The target is a TerB family tellurite resistance protein from Bacteroides, possibly a single domain of it. Its sequence: MEIRNLSQEEEQKLCRLRDMIVLALSGDGILSAEEELCIKTVMTMKSIKLDYVELVLSDPFAIKDSYPTTHKEKLEYLADIVQLMMSDNKCPIKEIKYCEAISDKLGLSRDDLSTCVEAWSFDYPKAADDYVANGGIIVR

The binder is a nanobody (VHH), which starts as: QVQLVESGGGLVRTGGSLRLSCAASGSIDSIFLAKWYRQAPGLQREWIATITYSGRTEYASSVEGRFTGSRENEETVYLYLNNLEPEDTAVYYCEVRLYRSSGRYWGQGTQVTVSS

In silico complex, binder last:
Amino acid sequence: MEIRNLSQEEEQKLCRLRDMIVLALSGDGILSAEEELCIKTVMTMKSIKLDYVELVLSDPFAIKDSYPTTHKEKLEYLADIVQLMMSDNKCPIKEIKYCEAISDKLGLSRDDLSTCVEAWSFDYPKAADDYVANGGIIVR
Amino acid sequence: QVQLVESGGGLVRTGGSLRLSCAASGSIDSIFLAKWYRQAPGLQREWIATITYSGRTEYASSVEGRFTGSRENEETVYLYLNNLEPEDTAVYYCEVRLYRSSGRYWGQGTQVTVSS
């Protein structure tokens, strides 16, 4: 499949999948069952083709950034990435830094990132504790 | 200027029910995250419910099974209070984060009084 021939909509799907897979592999290079389920759920909800997984794994650097333009879509994008980060009930500093980098590319603030962590804090309370222990700020 | 308006409080007997609502007035923005709190006289404010952008909910153990949060639409959330007890007497507050606005917005609260 040629990356150059994708519509803007398909480019955004590929960008989202790249960000999720790269985040999930940033720790020990192994995709956990929790991370795999989270990624598959988002792929289903966003109609992301299974073939795109091969594209990301073969060369994540070949995938260009293509982010949503509305603030609503940006927050939901970040919230899904944050859910993935927290999905194994941990929140290591490397993954926080990766989420911060994605937040910066989206043009979102650290308050926006904190709000996304708050959205998942009741599902992943130990990950929320890790986030605070690593210098993150949330309102509980 | 965005204002939150809580409503639906009142006087109700033990075992009764109320529906609280929280609406953002003066804004076309949507609620990203809503939290319900309550504060009884002389006590600290207590978190009781969260309603997320996706419609997921979480509750404090003190109200779980009795209270239900929901989204009516993009500007309004509800909290259904069932099987009310005198210990539920408090001012109930809604805190929201809107998609476009960076701040957190609070209403003035709505009084719930549960009589024996």
């Amino acid at each position: 499949m040629e990356i150059r021939n994708l519509s803007q909509e398909e480019e955004q799907k590929l960008c989202r999948l790249r960000d999720m897979i790269v985040l999930a592999l940033s720790g020990d290079g192994i995709l956990s069952a929790e991370e795999e389920l989270c990624i598959k759920t988002v792929m289903t909800m966003k109609s992301i083709k299974l073939d795109y997984v091969e594209l990301v794994l073969s060369d994540p650097f070949a995938i260009k950034d293509s982010y949503p333009t509305t603030h609503k879509e940006k927050l939901e994008y970040l919230a899904d990435i944050v859910q993935l980060m927290m999905s194994d009930n941990k929140c290591p500093i490397k993954e926080i830094k990766y989420c911060e980098a994605i937040s910066d590319k989206l043009g979102l603030s650290r308050d926006d990132l904190s709000t996304c962590v708050e959205a998942w804090s009741f599902d992943y309370p130990k990950a929320a504790d890790d986030y605070v222990a690593n210098g993150g700020i949330i309102v509980r | 200027q965005v204002q939150l308006v809580e409503s639906g409080g009142g006087l109700v007997r033990t075992g009764g029910s109320l529906r609280l609502s929280c609406a953002a007035s003066g804004s076309i923005d949507s609620i990203f995250l809503a939290k319900w709190y309550r504060q009884a006289p002389g006590l600290q404010r207590e978190w009781i419910a969260t309603i997320t952008y996706s419609g997921r909910t979480e509750y404090a153990s003190s109200v779980e099974g009795r209270f239900t949060g929901s989204r009516e639409n993009e500007e309004t959330v509800y909290l259904y209070l069932n099987n009310l007890e005198p210990e539920d007497t408090a001012v109930y507050y809604c805190e929201v984060r809107l998609y476009r606005s960076s701040g957190r917005y609070w209403g003035q609260g709505t009084q719930v009084t549960v009589s024996s």

The site is mostly helical, mixing exposed hydrophobic residues (Leu75, Ala79, Ala119, Trp120, Phe122) with acidic ones (Glu76, Glu118, Asp123). Numbering runs sequentially along each chain rather than following an antibody scheme, and all edits are in the binder. Every structure and outcome here is computed, with no experiment behind it.

## Mutant 1: Ser54→Asp

The Ser54→Asp mutant looks like an improvement in the prediction and is carried forward. In CDR2, Ser54 has no steady partner, and aspartate only grazes target Trp120. The benefit may be indirect: binder Leu33 and Lys35 now meet target Glu118, and binder Arg56 hydrogen-bonds to the target's Ala119 backbone.

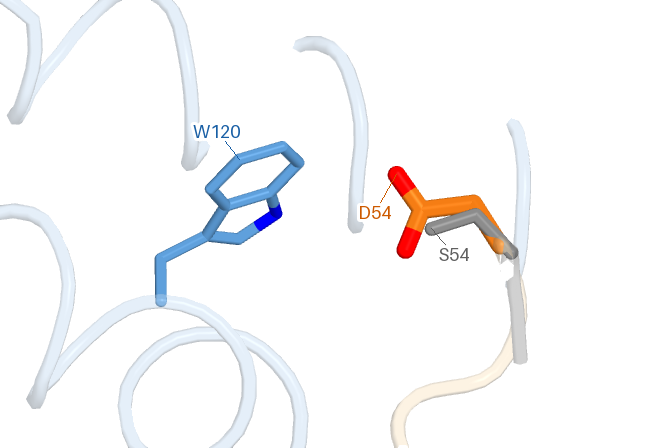
Ser54→Asp near target Trp120, with the old side chain gray, the new one orange and target residues blue. Each close-up shows one of several predicted models, with close polar atoms joined by dashes; the description keeps to bonds found in a majority of the models.

## Mutant 2: Tyr53→Trp

Introduced into CDR2, Tyr53→Trp gives a much weaker predicted affinity. Tyr53 lies against target Glu76, Ala79 and Ala119 and hydrogen-bonds to Asp80. With the larger ring, the binder cannot be placed reliably, leaving the cause uncertain. Tyrosine stays.

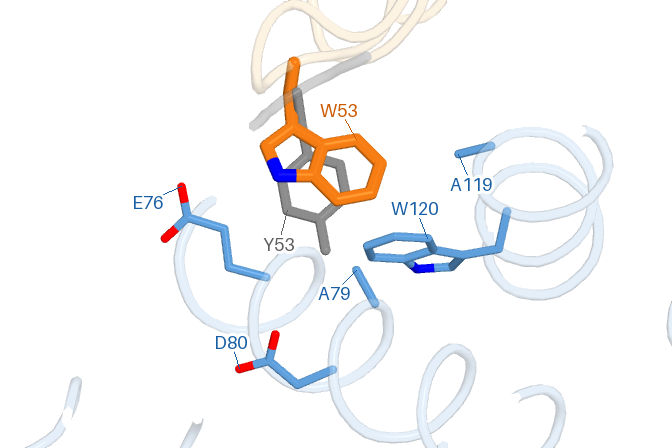
Tyr53→Trp near target Glu76, Ala79 and Asp80.

## Mutant 3: Tyr99→Ser

Next is Tyr99→Ser in CDR3. Predicted affinity improves, and the edit is kept. Serine retains the backbone hydrogen bond to target His71 and the contact with Lys72, but gives up tyrosine's contacts with Leu75 and Glu76. Binder Arg104 regains a contact with target Val139, though the contacts do not clearly explain the gain.

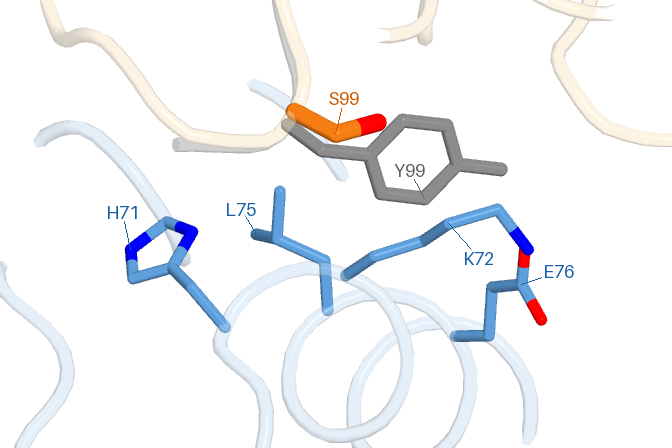
Tyr99→Ser beside target His71, Lys72, Leu75 and Glu76.

## Mutant 4: Arg56→Asn

Upon Arg56→Asn in CDR2, the complex is predicted to form far less readily. Arg56 bonds to the target's Ala119 backbone, rests on Trp120 and forms a salt bridge with Asp123. The mutant has no dependable placement, plausibly because short, neutral asparagine cannot do these jobs. Arginine stays.

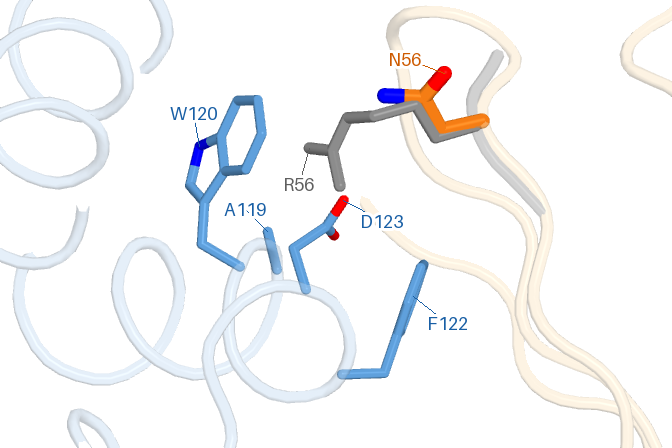
Arg56→Asn laid onto the earlier pose, near target Ala119, Trp120 and Asp123.

## Mutant 5: Glu58→Asn

The Glu58→Asn mutant looks like a step forward in the prediction. Both CDR2 side chains touch target Phe122, but asparagine adds a hydrogen bond to Asp123. A neutral donor probably suits that acidic neighbour better than another negative charge. The best design so far now carries Asp54, Ser99 and Asn58.

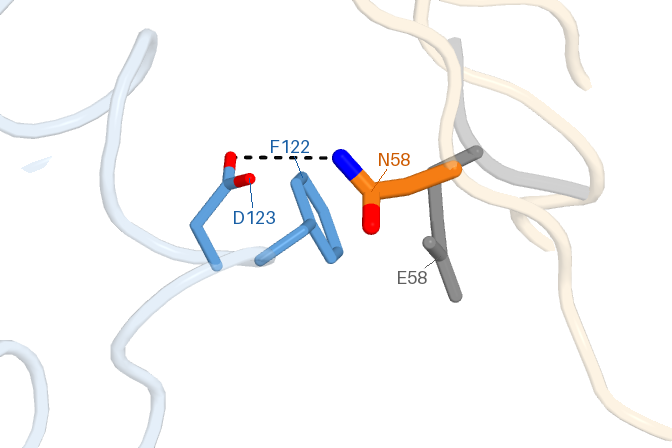
Glu58→Asn beside target Phe122 and Asp123.

## Mutant 6: Tyr53→Trp

Introduced into this newer background, Tyr53→Trp lowers predicted affinity and is dropped. The ring keeps target Ala79 but trades Glu76 for Trp120. Despite gains elsewhere, binder Thr50 loses target Phe122 and binder Asn58 loses its bond to target Asp123, suggesting that the bulk disturbs CDR2 here.

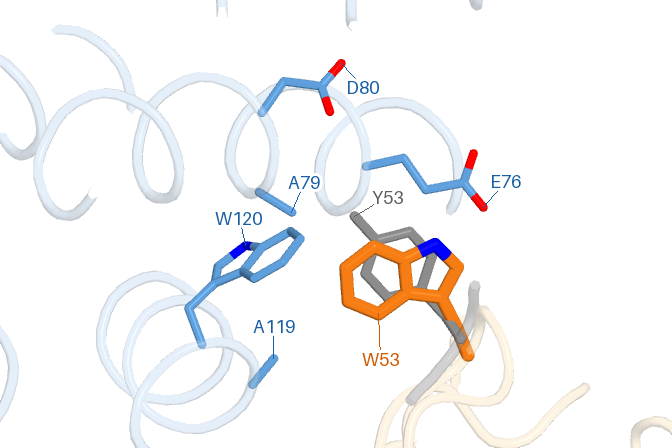
Tyr53→Trp among target Glu76, Ala79 and Trp120.

## Mutant 7: Tyr53→Arg

With Tyr53→Arg, predicted affinity falls sharply, so tyrosine stays. Its ring lies against target Glu76 and Ala79, whereas the arginine mutant finds no convincing placement. Nearby acids are apparently not enough to make a positive charge a substitute for the ring.

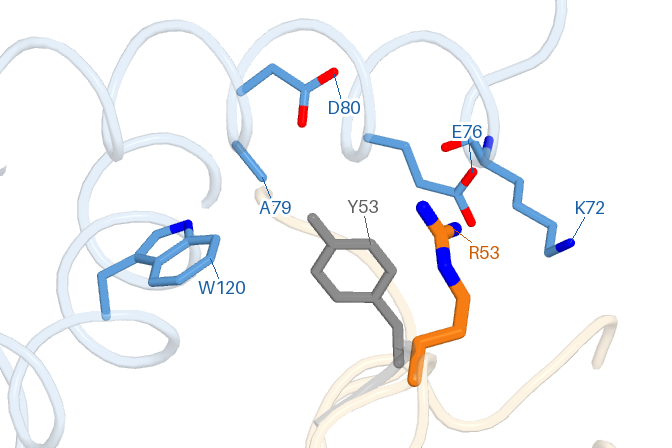
Tyr53→Arg laid onto the earlier pose, near target Glu76, Ala79 and Asp80.

## Mutant 8: Arg56→Ser and Asn58→Pro

Upon Arg56→Ser and Asn58→Pro, the complex is expected to form far less readily, and neither is kept. Serine only brushes target Asp123, while proline keeps Phe122 but cannot donate a hydrogen bond. Losing both polar links to Asp123 probably hurts, though the edits' shares cannot be separated.

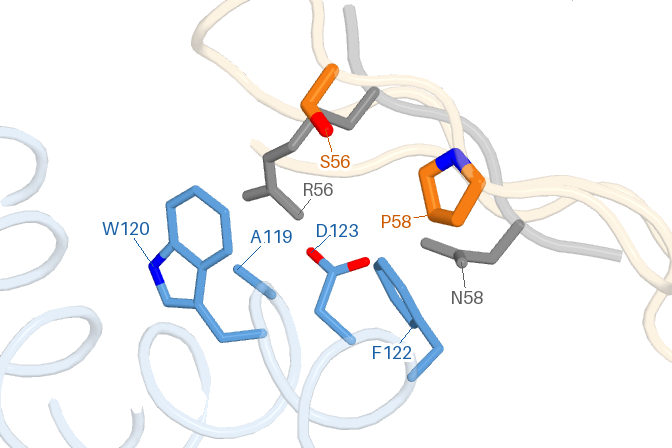
Arg56→Ser and Asn58→Pro near target Trp120, Phe122 and Asp123.

## Mutant 9: Thr50→Trp and Gly103→Lys

The Thr50→Trp, Gly103→Lys mutant looks like a step backward in the prediction and is set aside. In CDR2, tryptophan adds target Glu118 and Ala119 to threonine's Phe122 contact. In CDR3, glycine grazes target Asp111, while lysine finds no steady partner. The added packing may not repay the polar links lost by binder Asn58, Arg97 and Arg104.

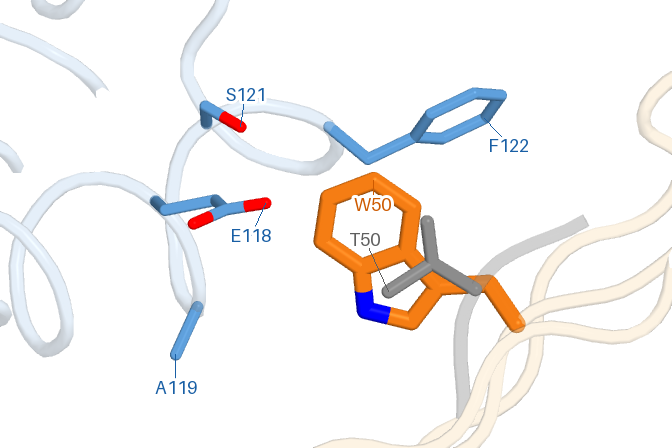
Thr50→Trp near target Glu118, Ala119 and Phe122.

## Mutant 10: Leu33→Val and Ser99→Phe

Introduced together, Leu33→Val and Ser99→Phe severely compromise predicted affinity and are dropped. In CDR1, the smaller valine keeps target Ala119 but loses Glu118. Phenylalanine covers target Lys72, Leu75 and Glu76 without serine's backbone bond to His71. The binder shifts, and its Lys35 loses target Glu118 and Val139, which may contribute.

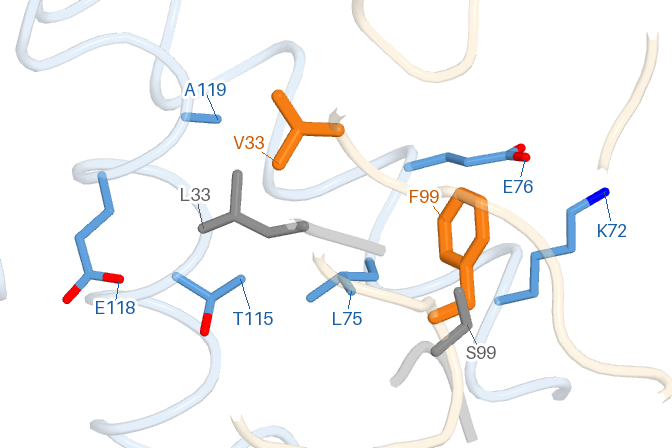
Leu33→Val and Ser99→Phe with target Lys72, Leu75, Glu76, Glu118 and Ala119.

## Mutant 11: Tyr53→Lys and Arg56→Ile

Next come Tyr53→Lys and Arg56→Ile. Predicted affinity is much worse, and neither is kept. The pair removes the ring against target Glu76 and Ala79 along with the salt bridge to Asp123. No reliable placement emerges, and either loss could be responsible.

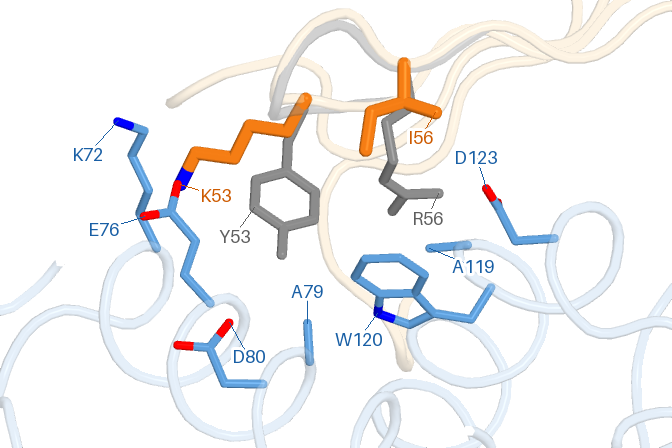
Tyr53→Lys and Arg56→Ile laid onto the earlier pose, near target Glu76, Ala79, Trp120 and Asp123.

## Mutant 12: Lys35→Tyr

Upon Lys35→Tyr in CDR1, the modelled complex forms less readily, so lysine stays. Lysine makes a salt bridge with target Glu118 and bonds to the Val139 backbone. Tyrosine touches and hydrogen-bonds to Glu118 alone, probably a poor replacement for a charge pair.

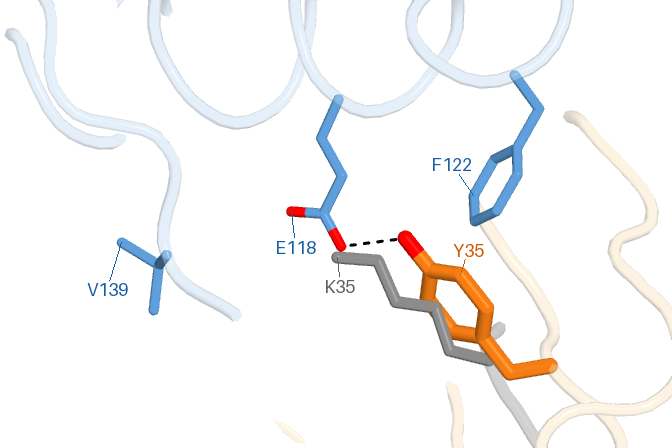
Lys35→Tyr near target Glu118, Phe122 and Val139.

## Mutant 13: Arg104→Ser

The Arg104→Ser mutant looks like a large step backward in the prediction and is dropped. This CDR3 arginine pairs with target Glu118 and leans on Val139. Serine makes no lasting contact, presumably lacking both the reach and the charge.

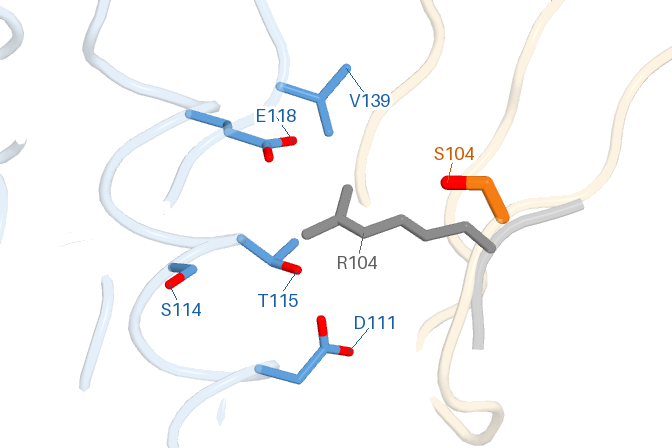
Arg104→Ser near target Asp111, Glu118 and Val139.

## Mutant 14: Tyr53→Trp and Ser99→Tyr

Introduced together, Tyr53→Trp and Ser99→Tyr improve predicted affinity, and both are carried forward. Trp53 adds target Asp80 to the Glu76 and Ala79 contacts. The restored Tyr99 keeps target Lys72 and exchanges the His71 backbone bond for packing and a hydrogen bond with Glu76.

The binder also shifts: its Leu33 moves onto target Trp120, and its Arg56 now pairs with target Asp80. This sequence differs from mutant 6 only by Tyr99 and from mutant 2 only by Asn58, so tryptophan appears to need both.

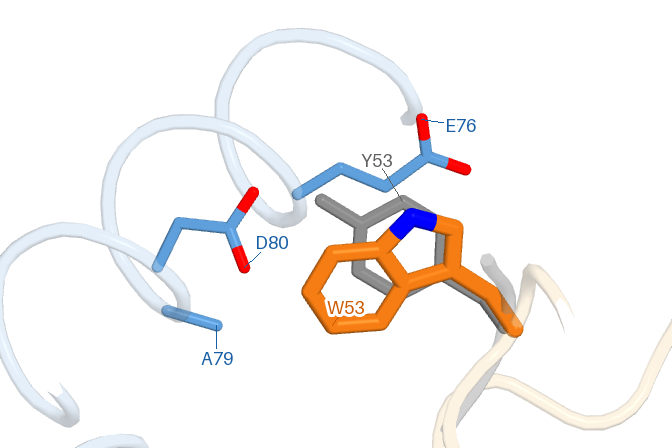
Tyr53→Trp near target Glu76, Ala79 and Asp80, with the old binder laid onto the new pose.

## Mutant 15: Thr50→Val and Arg56→Met

With Thr50→Val and Arg56→Met, predicted affinity drops steeply, and neither is kept. In the best design so far, Thr50 hydrogen-bonds to target Asp123, while Arg56 lies along target Thr41 and Met45 and pairs with Asp80. The nonpolar replacements can make neither polar link, which may be why no trustworthy placement is found.

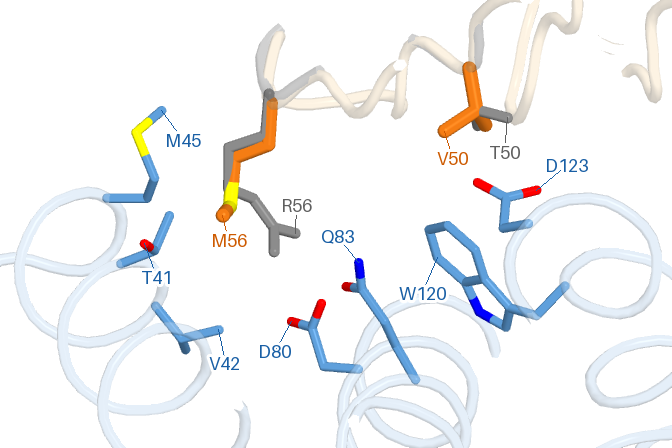
Thr50→Val and Arg56→Met laid onto the earlier pose, near target Thr41, Met45, Asp80 and Asp123.

## Mutant 16: Arg97→Phe

Upon Arg97→Phe in CDR3, the complex is predicted to form far less readily, and the mutant is set aside. Arginine pairs with target Glu118 and touches Ala119, whereas phenylalanine reaches only Thr115. The binder shifts, pulling its Phe32 off target Ala79 and its Leu33 off target Trp120, so the cost probably extends beyond the salt bridge.

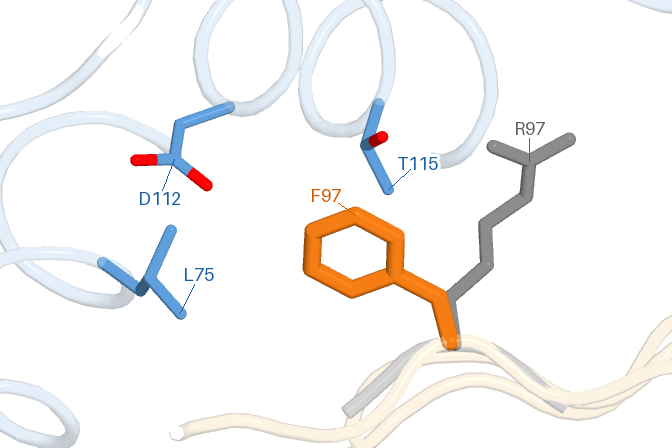
Arg97→Phe near target Leu75, Asp112 and Thr115, with the old binder laid onto the new pose.

## Mutant 17: Leu33→Ile and Arg97→Phe

The Leu33→Ile, Arg97→Phe mutant looks like an improvement in the prediction, and both edits are kept. Isoleucine touches target Ala119 instead of Trp120. Phe97 gives up arginine's salt bridge but spreads over target Thr115, Glu118 and Ala119, while binder Arg104 gains a bond to the target's Val139 backbone. Only Ile33 separates this from mutant 16, so its different branching may let the ring settle.

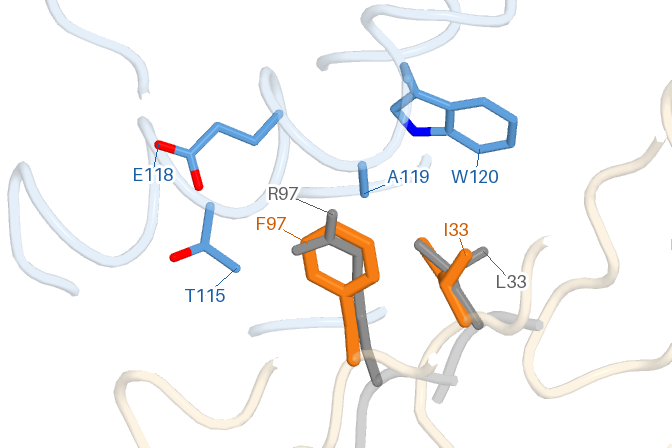
Leu33→Ile and Arg97→Phe near target Thr115, Glu118, Ala119 and Trp120.

## What the target wants

Mutant 17 is the best design overall, predicted to bind far better than the start and modelled with a confident interface. It carries Leu33→Ile, Tyr53→Trp, Ser54→Asp, Glu58→Asn and Arg97→Phe. Its sequence: QVQLVESGGGLVRTGGSLRLSCAASGSIDSIFIAKWYRQAPGLQREWIATITWDGRTNYASSVEGRFTGSRENEETVYLYLNNLEPEDTAVYYCEVFLYRSSGRYWGQGTQVTVSS

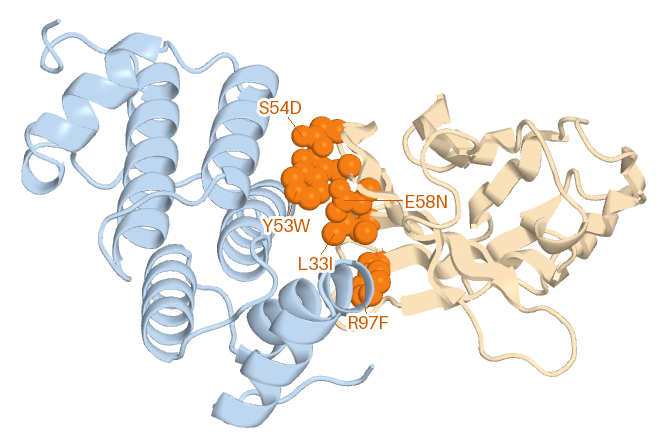
The final complex, with the target pale blue, the binder pale orange and side chains that differ from the start as orange spheres.

The predictions favor aromatic rings against the helices. Binder Phe32, Trp53 and Tyr99 cover the target face from Lys72 to Asp80, while binder Phe97 and Ile33 meet around target Ala119. These choices depend on their company: Trp53 is favored only with Asn58 and Tyr99, and Phe97 only with Ile33.

Around that packing, the predictions favor positive charges and hydrogen-bond donors facing the acids. Binder Arg56 pairs with target Asp80, binder Arg104 with target Glu118, and binder Lys35, Thr50 and Asn58 with target Asp123. Acids have a place too, with binder Asp54 against target Met45 and framework Glu74 paired with target Lys72.

The predictions disfavor replacing binder Lys35, Arg56 or Arg104 with neutral residues, swapping the ring at 53 for a flexible positive side chain, and adding bulk that costs neighbouring polar bonds.